# Designing a nanobody against RNA polymerase subunit sigma-54

The target is RNA polymerase subunit sigma-54 from unclassified Betaproteobacteria, possibly a single domain of it: MQIPLQITIRDFSHSPALSSRIREKAEKLQDLHPGIVSCRVTVEELGKHQRHGHHFRARVDVRIPGKELVAHHEDEDAFAALREAFDSVRRQLEEAARPTRREIKARSPVGSA

The starting nanobody, numbered sequentially and not by an antibody scheme: QVQLQESGGGLVQPGGSLRLSCSASGSNFSPDLMGWYRQALGKQRELVANIDRDGTTKYIDSVKGRFTISRDNAKNMVYLQMNSLKPEDTAVYFCNALIKPLPGSLTLNQYWGQGTQVTVSS

The predicted pose of the binder on its target:
């Protein structure tokens, strides 16, 4: 099943390598979590001075039935910010796949893997 | 309204060649990134090749030297030339593209084709 992916690049020149990486990460996420309905990714440059290069914010917004999972991270490297944001959403997806707190109270707690 | 349509799949003998085409309709064709993916029966979909707006190409190891991705912006087409085909190349091939919906848009939308079957019969 194909999911909608939307990529928004703000305040800096588009890098085809960045778009390729976003598509790759979204595809891997969907392979692990077939319940994903859509994925939206925004990468924005903050600050443009020559002192130490650029500062970037990446936001990853993933929808599953009945829920929206969002993370964002900042880094001087757009690829690092993107990686961290995707890792955070992946962890949220793993947590959302666990039984609810009410279900957990009805049986032994389950540890995070 | 953007639609990708693959064509050029078919049945071919080992060692043969096919050329897959992908046409875009529903907006100006200016993909920032285009790729070909394939999915063999019972397997996960895998990237085969990418080509970006600058013409930079990337291939998975198993197709390097045999497959060539290219684009023709004047015809709104992207192509995958597949030479020296092997039975292991048998799969449904999907076109994938990241396309701005309007000129000047900050947003890229991902689009998939319906797929075209490539069968390499031994």
């Amino acid at each position: 099943m194909q999911i909608p992916l939307q990529i928004t690049i703000r305040d800096f020149s588009h890098s085809p390598a960045l778009s390729s990486r976003i598509r790759e990460k979204a595809e891997k996420l969907q392979d692990l979590h077939p319940g994903i309905v859509s994925c939206r990714v925004t990468v924005e440059e903050l600050g443009k001075h020559q002192r130490h290069g650029h500062h970037f914010r990446a936001r990853v917004d993933v929808r599953i039935p009945g829920k929206e999972l969002v993370a964002h991270h900042e880094d001087e490297d757009a690829f690092a910010a993107l990686r961290e944001a995707f890792d955070s959403v992946r962890r949220q997806l793993e947590e959302a796949a666990r039984p609810t707190r009410r279900e957990i109270k009805a049986r032994s707690p389950v540890g995070s893997a | 309204q953007v639609q990708l349509q693959e064509s050029g799949g078919g049945l071919v003998q080992p060692g043969g060649s096919l050329r897959l085409s992908c046409s875009a309709s529903g907006s100006n064709f200016s993909p920032d990134l285009m790729g070909w993916y394939r999915q063999a029966l019972g397997k996960q979909r895998e990237l085969v090749a990418n080509i970006d707006r600058d013409g930079t190409t990337k291939y998975i190891d198993s197709v390097k030297g045999r497959f060539t991705i290219s684009r023709d912006n004047a015809k709104n087409m992207v192509y995958l030339q597949m030479n020296s085909l092997k039975p292991e190349d048998t799969a449904v091939y999907f076109c994938n593209a990241l396309i701005k919906p309007l000129p000047g848009s900050l947003t890229l939308n991902q689009y998939w084709g319906q797929g075209t079957q490539v069968t390499v019969s031994s």

Every structure and every verdict on binding here comes from prediction, and none has been measured.

1. What does p.Leu108Ile do in CDR3, where the binder's Leu108 makes a backbone hydrogen bond with target Ile7? The candidate is predicted to bind better and becomes the template, the design on which further changes are made. Ile108 keeps the backbone bond, and binder Asp32 gains a hydrogen bond to target Ser19. Binder Asn50 loses its bond to target Ser20, while Asn96 and Leu98 stop packing against target Arg23 and Ile7, respectively. Isoleucine's beta-branched side chain favors an extended backbone, which may suit pairing with the target's strand.

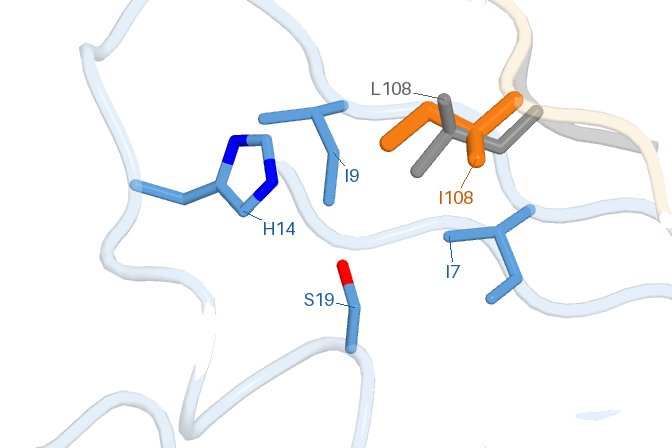
The p.Leu108Ile change, with the old side chain gray, the new one orange, and target Ile7, Ile9, His14 and Ser19 blue. In every panel, a dashed line is a polar contact in that particular model; the discussion ignores those that don't recur across predictions.

2. How does p.Leu33Glu + p.Leu106His fare? Leu33 in CDR1 rests against target Ser20 and Arg23, while Leu106 in CDR3 pairs its backbone with target Ile9 and touches Arg10. This candidate ranks far lower and cannot be placed reliably on the target. Two hydrophobic side chains turn polar at once, and with no contacts to inspect, neither can be singled out.

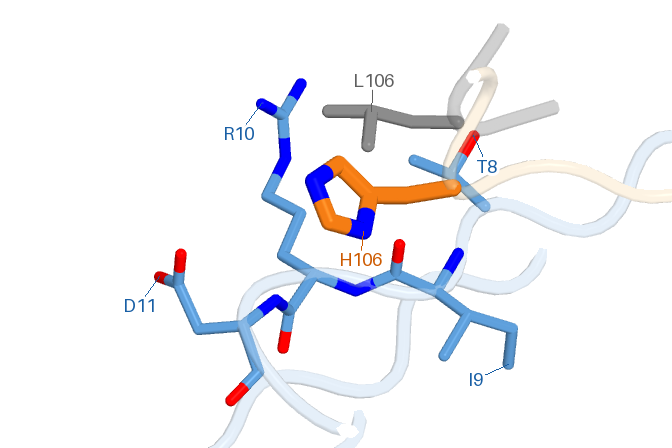
The p.Leu106His change, overlaid on the template's pose beside target Thr8, Ile9, Arg10 and Asp11.

3. What about p.Asp52Leu + p.Leu106His? Asp52 in CDR2 touches target Pro16, and binder Leu106 again lies along target Ile9 and Arg10. The pair ranks higher, and both changes enter the template. Leu52 meets Pro16 and Ser20 on the target helix, while His106 keeps the backbone pairing and adds a hydrogen bond to the backbone of target Ile9. Leucine plausibly suits proline's nonpolar ring better than a carboxylate does, though the credit cannot be divided between the changes.

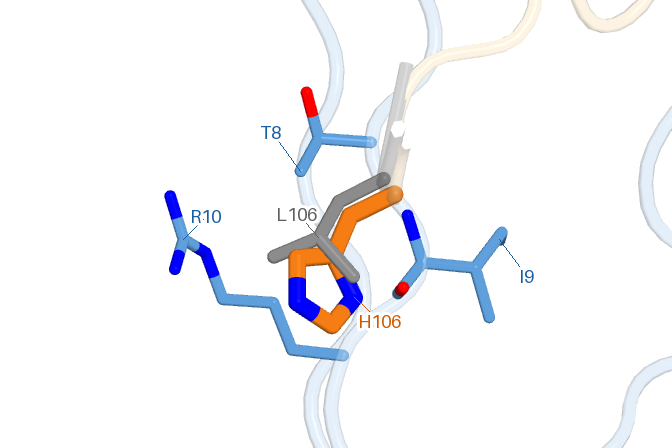
The p.Leu106His change with target Thr8, Ile9 and Arg10.

4. Binder Leu52 now sits against target Pro16 and Ser20, so what follows from p.Leu52Tyr? Predicted binding is worse. Tyr52 keeps both contacts and even forms a hydrogen bond to Ser20, but the salt bridge between binder Lys58 and target Glu24 disappears. The larger ring may shift CDR2 on the helix, so that a bond gained locally costs one farther away.

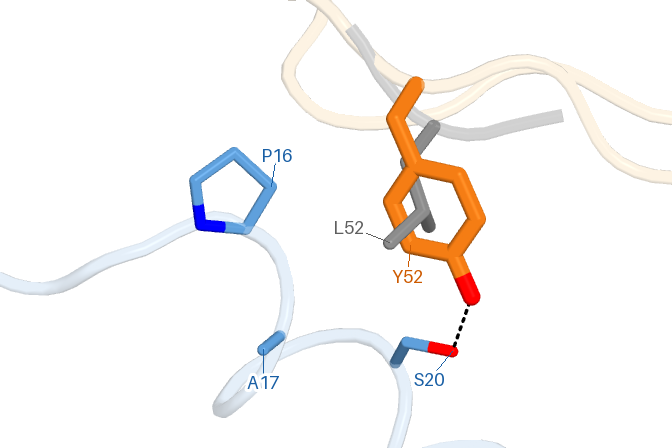
The p.Leu52Tyr change with target Pro16, Ala17 and Ser20.

5. Arg53 in CDR2 also leans on target Pro16; what happens with p.Arg53Ile? The candidate ranks lower. Ile53 still touches the proline, and binder Asp32 gains packing against target His14, so the contacts do not explain the drop. Arginine's length or charge may matter in a way they miss.

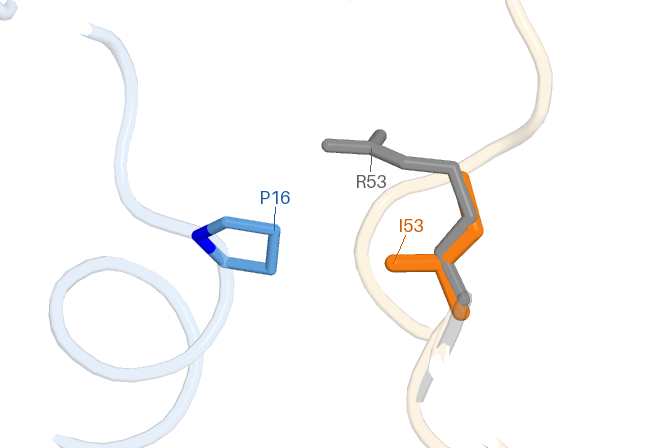
The p.Arg53Ile change beside target Pro16.

6. What comes of p.Asp32Glu + p.Leu33Glu in CDR1? Asp32 forms hydrogen bonds to target His14 and Ser19 and touches Pro16, while its neighbor Leu33 lies against target Arg23. This design is predicted to bind far worse, and no dependable arrangement of the complex emerges. Lengthening the aspartate could upset its closely spaced bonds, but the pair does not isolate that effect.

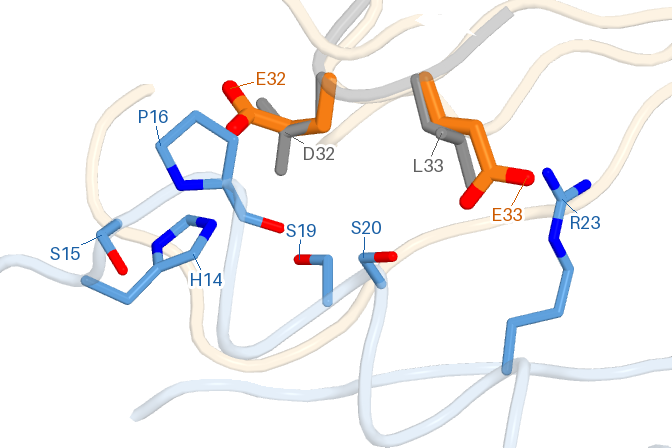
The p.Asp32Glu + p.Leu33Glu changes, overlaid on the template's pose with target His14, Ser15, Pro16, Ser19, Ser20 and Arg23.

7. And p.Leu33Glu + p.Lys100Arg? Binder Leu33 touches target Arg23, whereas Lys100 in CDR3 has no lasting contact. The candidate is predicted to bind better, and both changes are carried forward. Glu33 still lies against Arg23, now with a salt bridge to it and a hydrogen bond to target Ser20; Arg100 only grazes target His14. Binder Asp54 gains contact with target Pro16, while the binder loses Tyr37's packing and Asn96's hydrogen bond with Arg23, along with Ile108's contact with His14. Charge pairing is an attractive explanation, although Arg100 may contribute. Since Glu33 also appears in candidates 2 and 6, any benefit seems to depend on the residues around it.

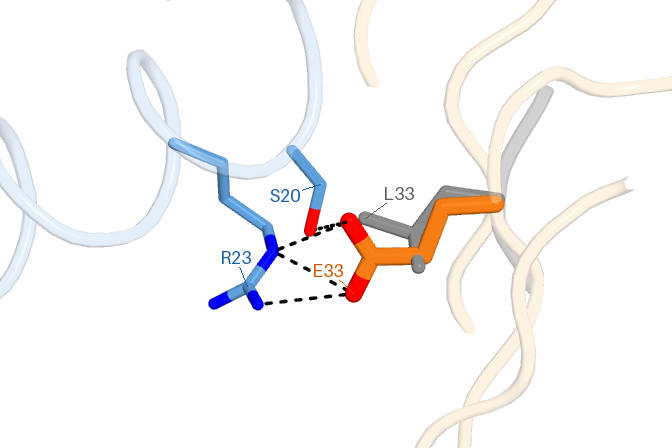
The p.Leu33Glu change with target Ser20 and Arg23.

8. What does p.Asp32Glu do alone, when binder Asp32 bonds to target His14 and Ser19 and nestles against Pro16 and Ser19? It ranks lower than the new template. Glu32 only brushes those same residues. The charge is unchanged, so the likely trouble is reach: an extra methylene moves the carboxylate away from the spot where it can bond to both partners.

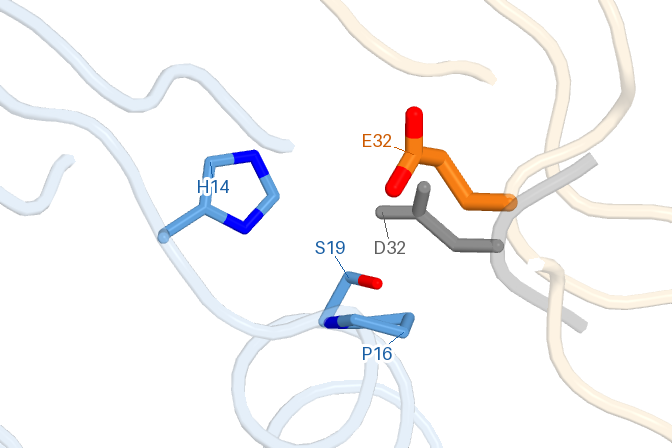
The p.Asp32Glu change with target His14, Pro16 and Ser19.

9. Gly104 in CDR3 makes no consistent contact with the target, so how does p.Gly104Arg turn out? Predicted binding is far worse, and the nanobody's placement becomes uncertain. No lost contact at this position accounts for that. Glycine permits backbone angles that other residues resist, and the loop may need them to present binder residues 106 to 108 to the target strand.

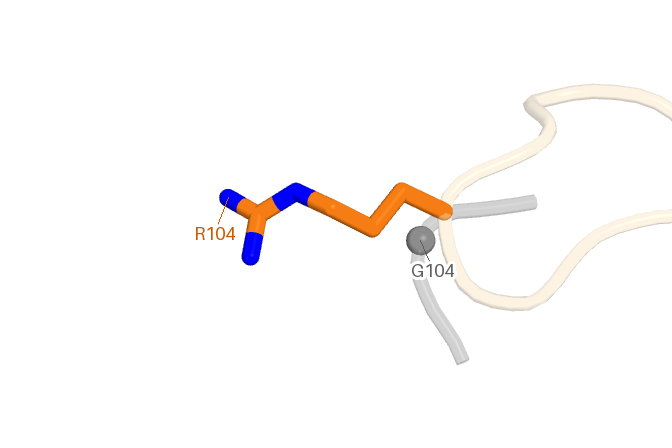
The p.Gly104Arg change, with no target residue near enough to draw.

10. What is the effect of p.Asp32Glu + p.Asp54Asn? Both binder aspartates touch target Pro16, and Asp32 also bonds to target His14 and Ser19. The candidate ranks far lower. Neither new residue keeps a stable hold on the target. The fall is larger than with Glu32 alone, suggesting that removing the charge at position 54 adds a cost, at least in this combination.

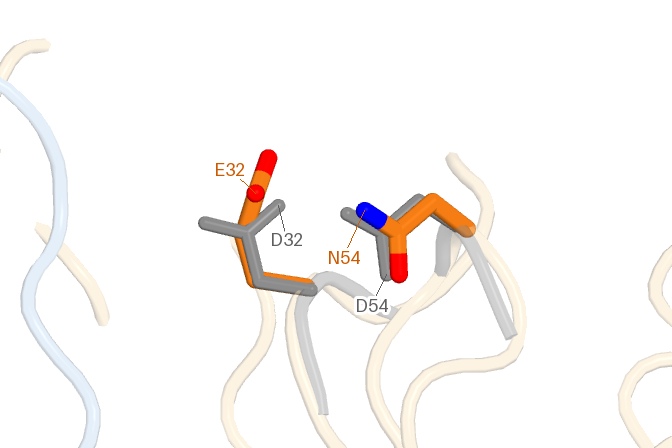
The p.Asp32Glu + p.Asp54Asn changes, with the template overlaid on the candidate's pose and no target residue near enough to draw.

11. How does the design respond to p.Ser30Val, at a CDR1 serine with no regular target partner? It ranks about the same, and the template stays as it is. Val30 finds no partner either, and binder Asp54 loses its contact with target Pro16. Position 30 probably tolerates this swap because it lies outside the contact surface.

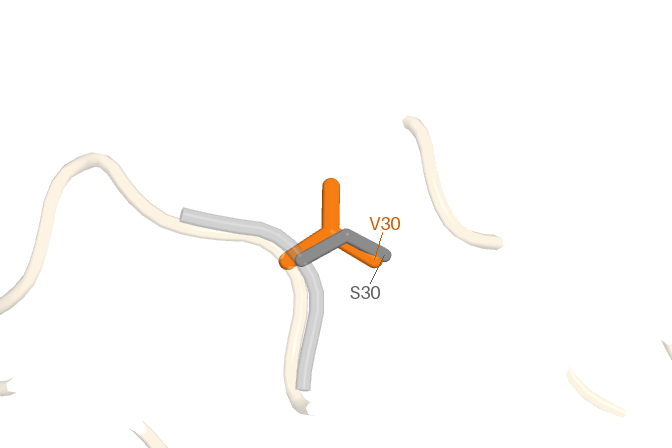
The p.Ser30Val change, with no target residue within drawing distance.

12. What of p.Ser30Val + p.Asn50Val, given that binder Ser30 has no lasting contact and Asn50 in CDR2 only skims target Ser20 and Arg23? The pair is predicted to bind far worse, with no trustworthy model of the bound state. Because Val30 alone makes little difference, suspicion falls on position 50.

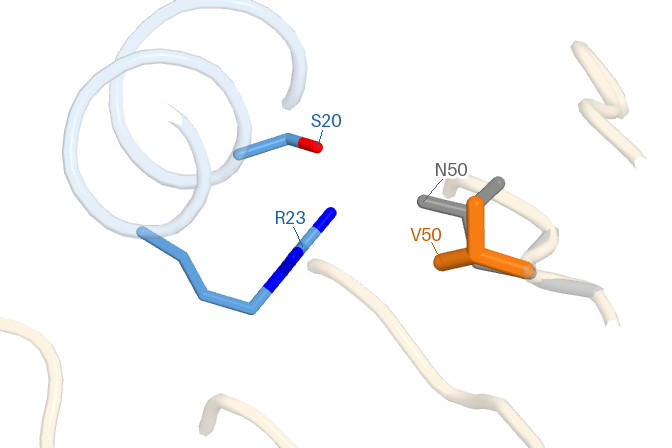
The p.Asn50Val change, overlaid on the template's pose near target Ser20 and Arg23.

13. What, then, does p.Asn50Val do by itself to a binder residue in such light contact with target Ser20 and Arg23? It too ranks far lower and yields no reliable placement, so this change is sufficient for the loss. Asn50's faint contacts hardly explain so large an effect. Its amide may support the polar surroundings of binder Glu33 and target Arg23, or a branched valine may fit poorly there.

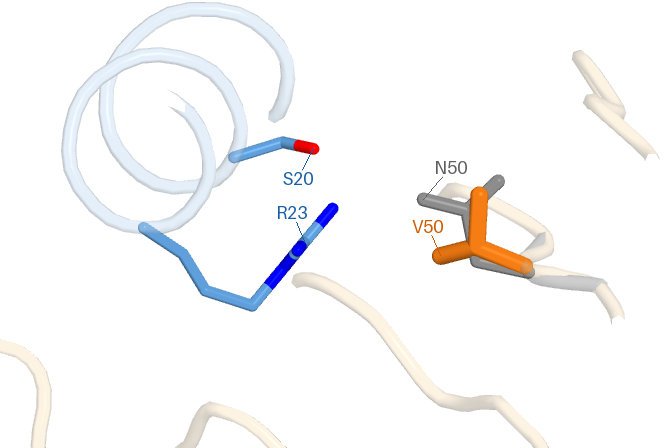
The lone p.Asn50Val change, set on the template's pose with target Ser20 and Arg23.

14. Where does p.Phe29Ile + p.Asp32Glu land? Phe29 in CDR1 has no persistent target contact, while Asp32 engages target His14, Pro16 and Ser19. The candidate ranks lower. Ile29 stays out of contact and Glu32 merely grazes Pro16 and Ser19, although binder Gln110 gains packing against target Leu5. This resembles Glu32 alone, so the missing aspartate hydrogen bonds are the likeliest cause.

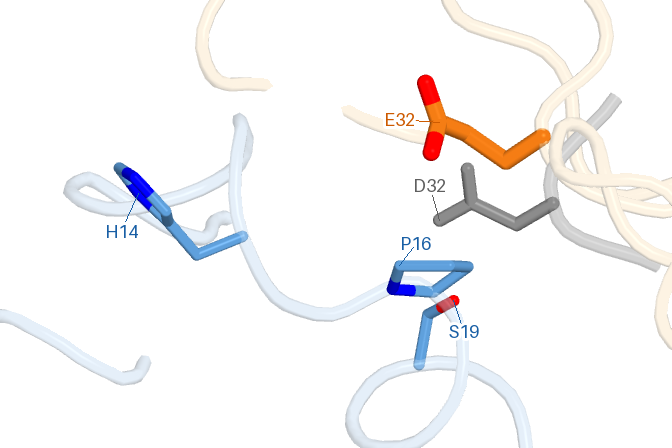
The p.Asp32Glu change beside target His14, Pro16 and Ser19.

15. How does p.Arg53Ile behave now that the template carries Glu33 and Arg100, with binder Arg53 still against target Pro16? This time it is predicted to bind far worse. Ile53 keeps the proline contact, but binder Asp54 loses its own, while binder Asp32 and Gln110 gain packing against target His14 and Leu5, respectively. These small shifts leave the size of the drop unexplained. In both backgrounds, arginine appears to supply something beyond a surface for the proline.

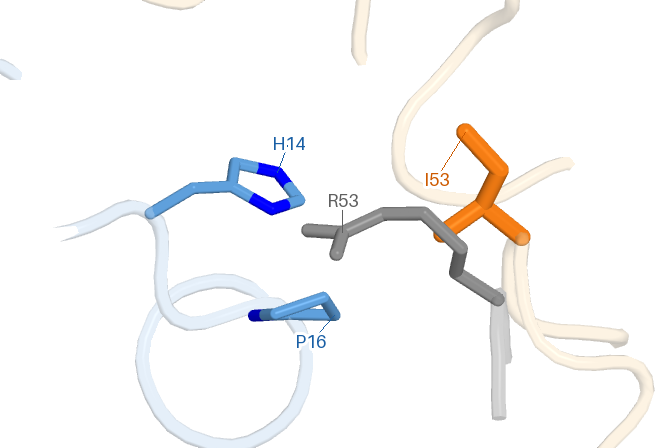
The p.Arg53Ile change with target His14 and Pro16.

16. What results from p.Asn50Val + p.Asn109Tyr? Binder Asn50 lightly touches target Ser20 and Arg23, and Asn109 in CDR3 does the same with target Leu5 and Gln6. The candidate ranks far lower, with its position on the target unresolved. Val50 alone produces a similar result, so little can be said of Tyr109 except that it does not compensate.

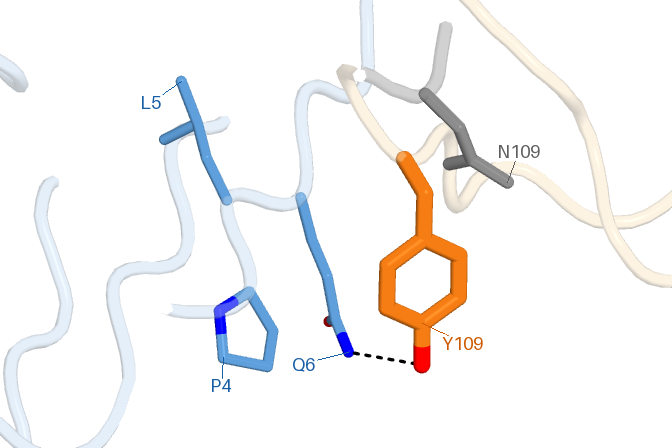
The p.Asn109Tyr change with target Pro4, Leu5 and Gln6.

17. How does p.Asp32Glu + p.Lys58Gly compare with the template? Binder Asp32 engages target His14, Pro16 and Ser19, and Lys58 in CDR2 forms a salt bridge with target Glu24. Binding is predicted to be far worse, and no convincing complex is found. Glycine cannot make the salt bridge and may loosen the backbone, which probably compounds the cost of Glu32, though the Lys58 change is not tested alone.

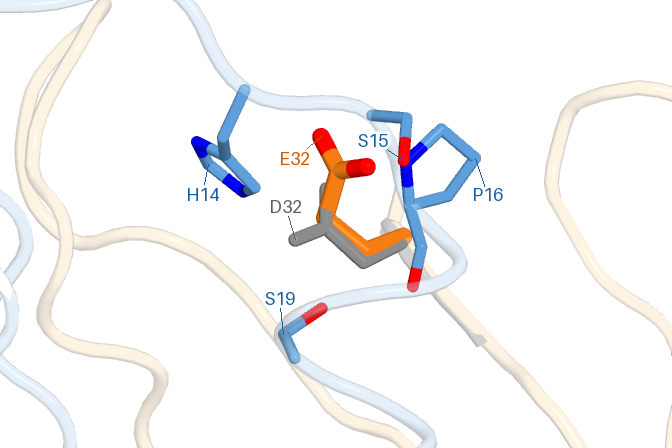
The p.Asp32Glu change, overlaid on the template's pose with target His14, Ser15, Pro16 and Ser19.

The best design overall is candidate 7, which carries p.Leu33Glu + p.Asp52Leu + p.Lys100Arg + p.Leu106His + p.Leu108Ile. It ranks far higher than the starting nanobody, and its interface is predicted with moderate confidence.

Its sequence is: QVQLQESGGGLVQPGGSLRLSCSASGSNFSPDEMGWYRQALGKQRELVANILRDGTTKYIDSVKGRFTISRDNAKNMVYLQMNSLKPEDTAVYFCNALIRPLPGSHTINQYWGQGTQVTVSS

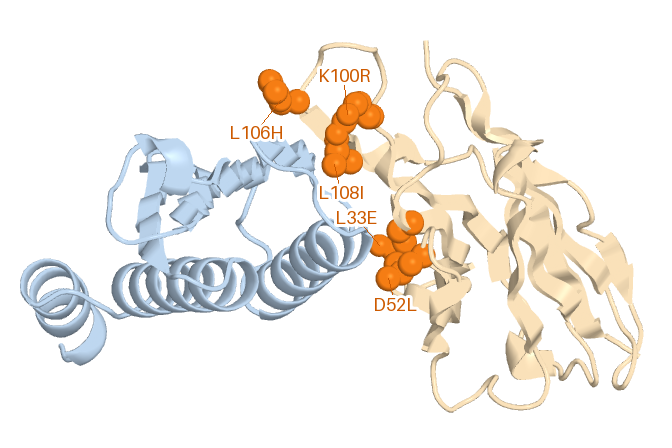
The whole final complex, with the target pale blue, the binder pale orange and the side chains that differ from the start as orange spheres.

So what does this target want from a binder? Along the target strand, the predictions favor a CDR3 that pairs backbone to backbone, His106 with target Ile9 and Ile108 with target Ile7, with Thr107 resting against target Gln6. Beta-branched isoleucine is preferred to leucine at binder position 108, the only gain traced to a single change.

Around the start of the target helix, they favor a short acid at binder position 32, bonding to target His14 and Ser19, and a medium-sized nonpolar side chain at 52, covering target Pro16, Ala17 and Ser20. Binder Arg53 and Asp54 also meet that proline. Farther along, the favored design offers complementary charges, with binder Glu33 facing target Arg23 and binder Lys58 facing target Glu24. Framework Tyr37 adds hydrogen bonds to target Arg23 and Glu27, and binder Leu98 lies against target Ser19 and Arg23. Leu52 arrives with His106, and Glu33 with Arg100, so the evidence supports them as pairs.

The predictions disfavor lengthening binder Asp32 to glutamate, enlarging Leu52 to tyrosine, and replacing Arg53 with isoleucine, Asn50 with valine or Gly104 with arginine. They also hint at keeping the charges of Asp54 and Lys58, though these are removed only alongside Glu32. Asn50 and Gly104 carry the broader lesson that a binder residue can have little or no contact with the target and still matter greatly to predicted binding.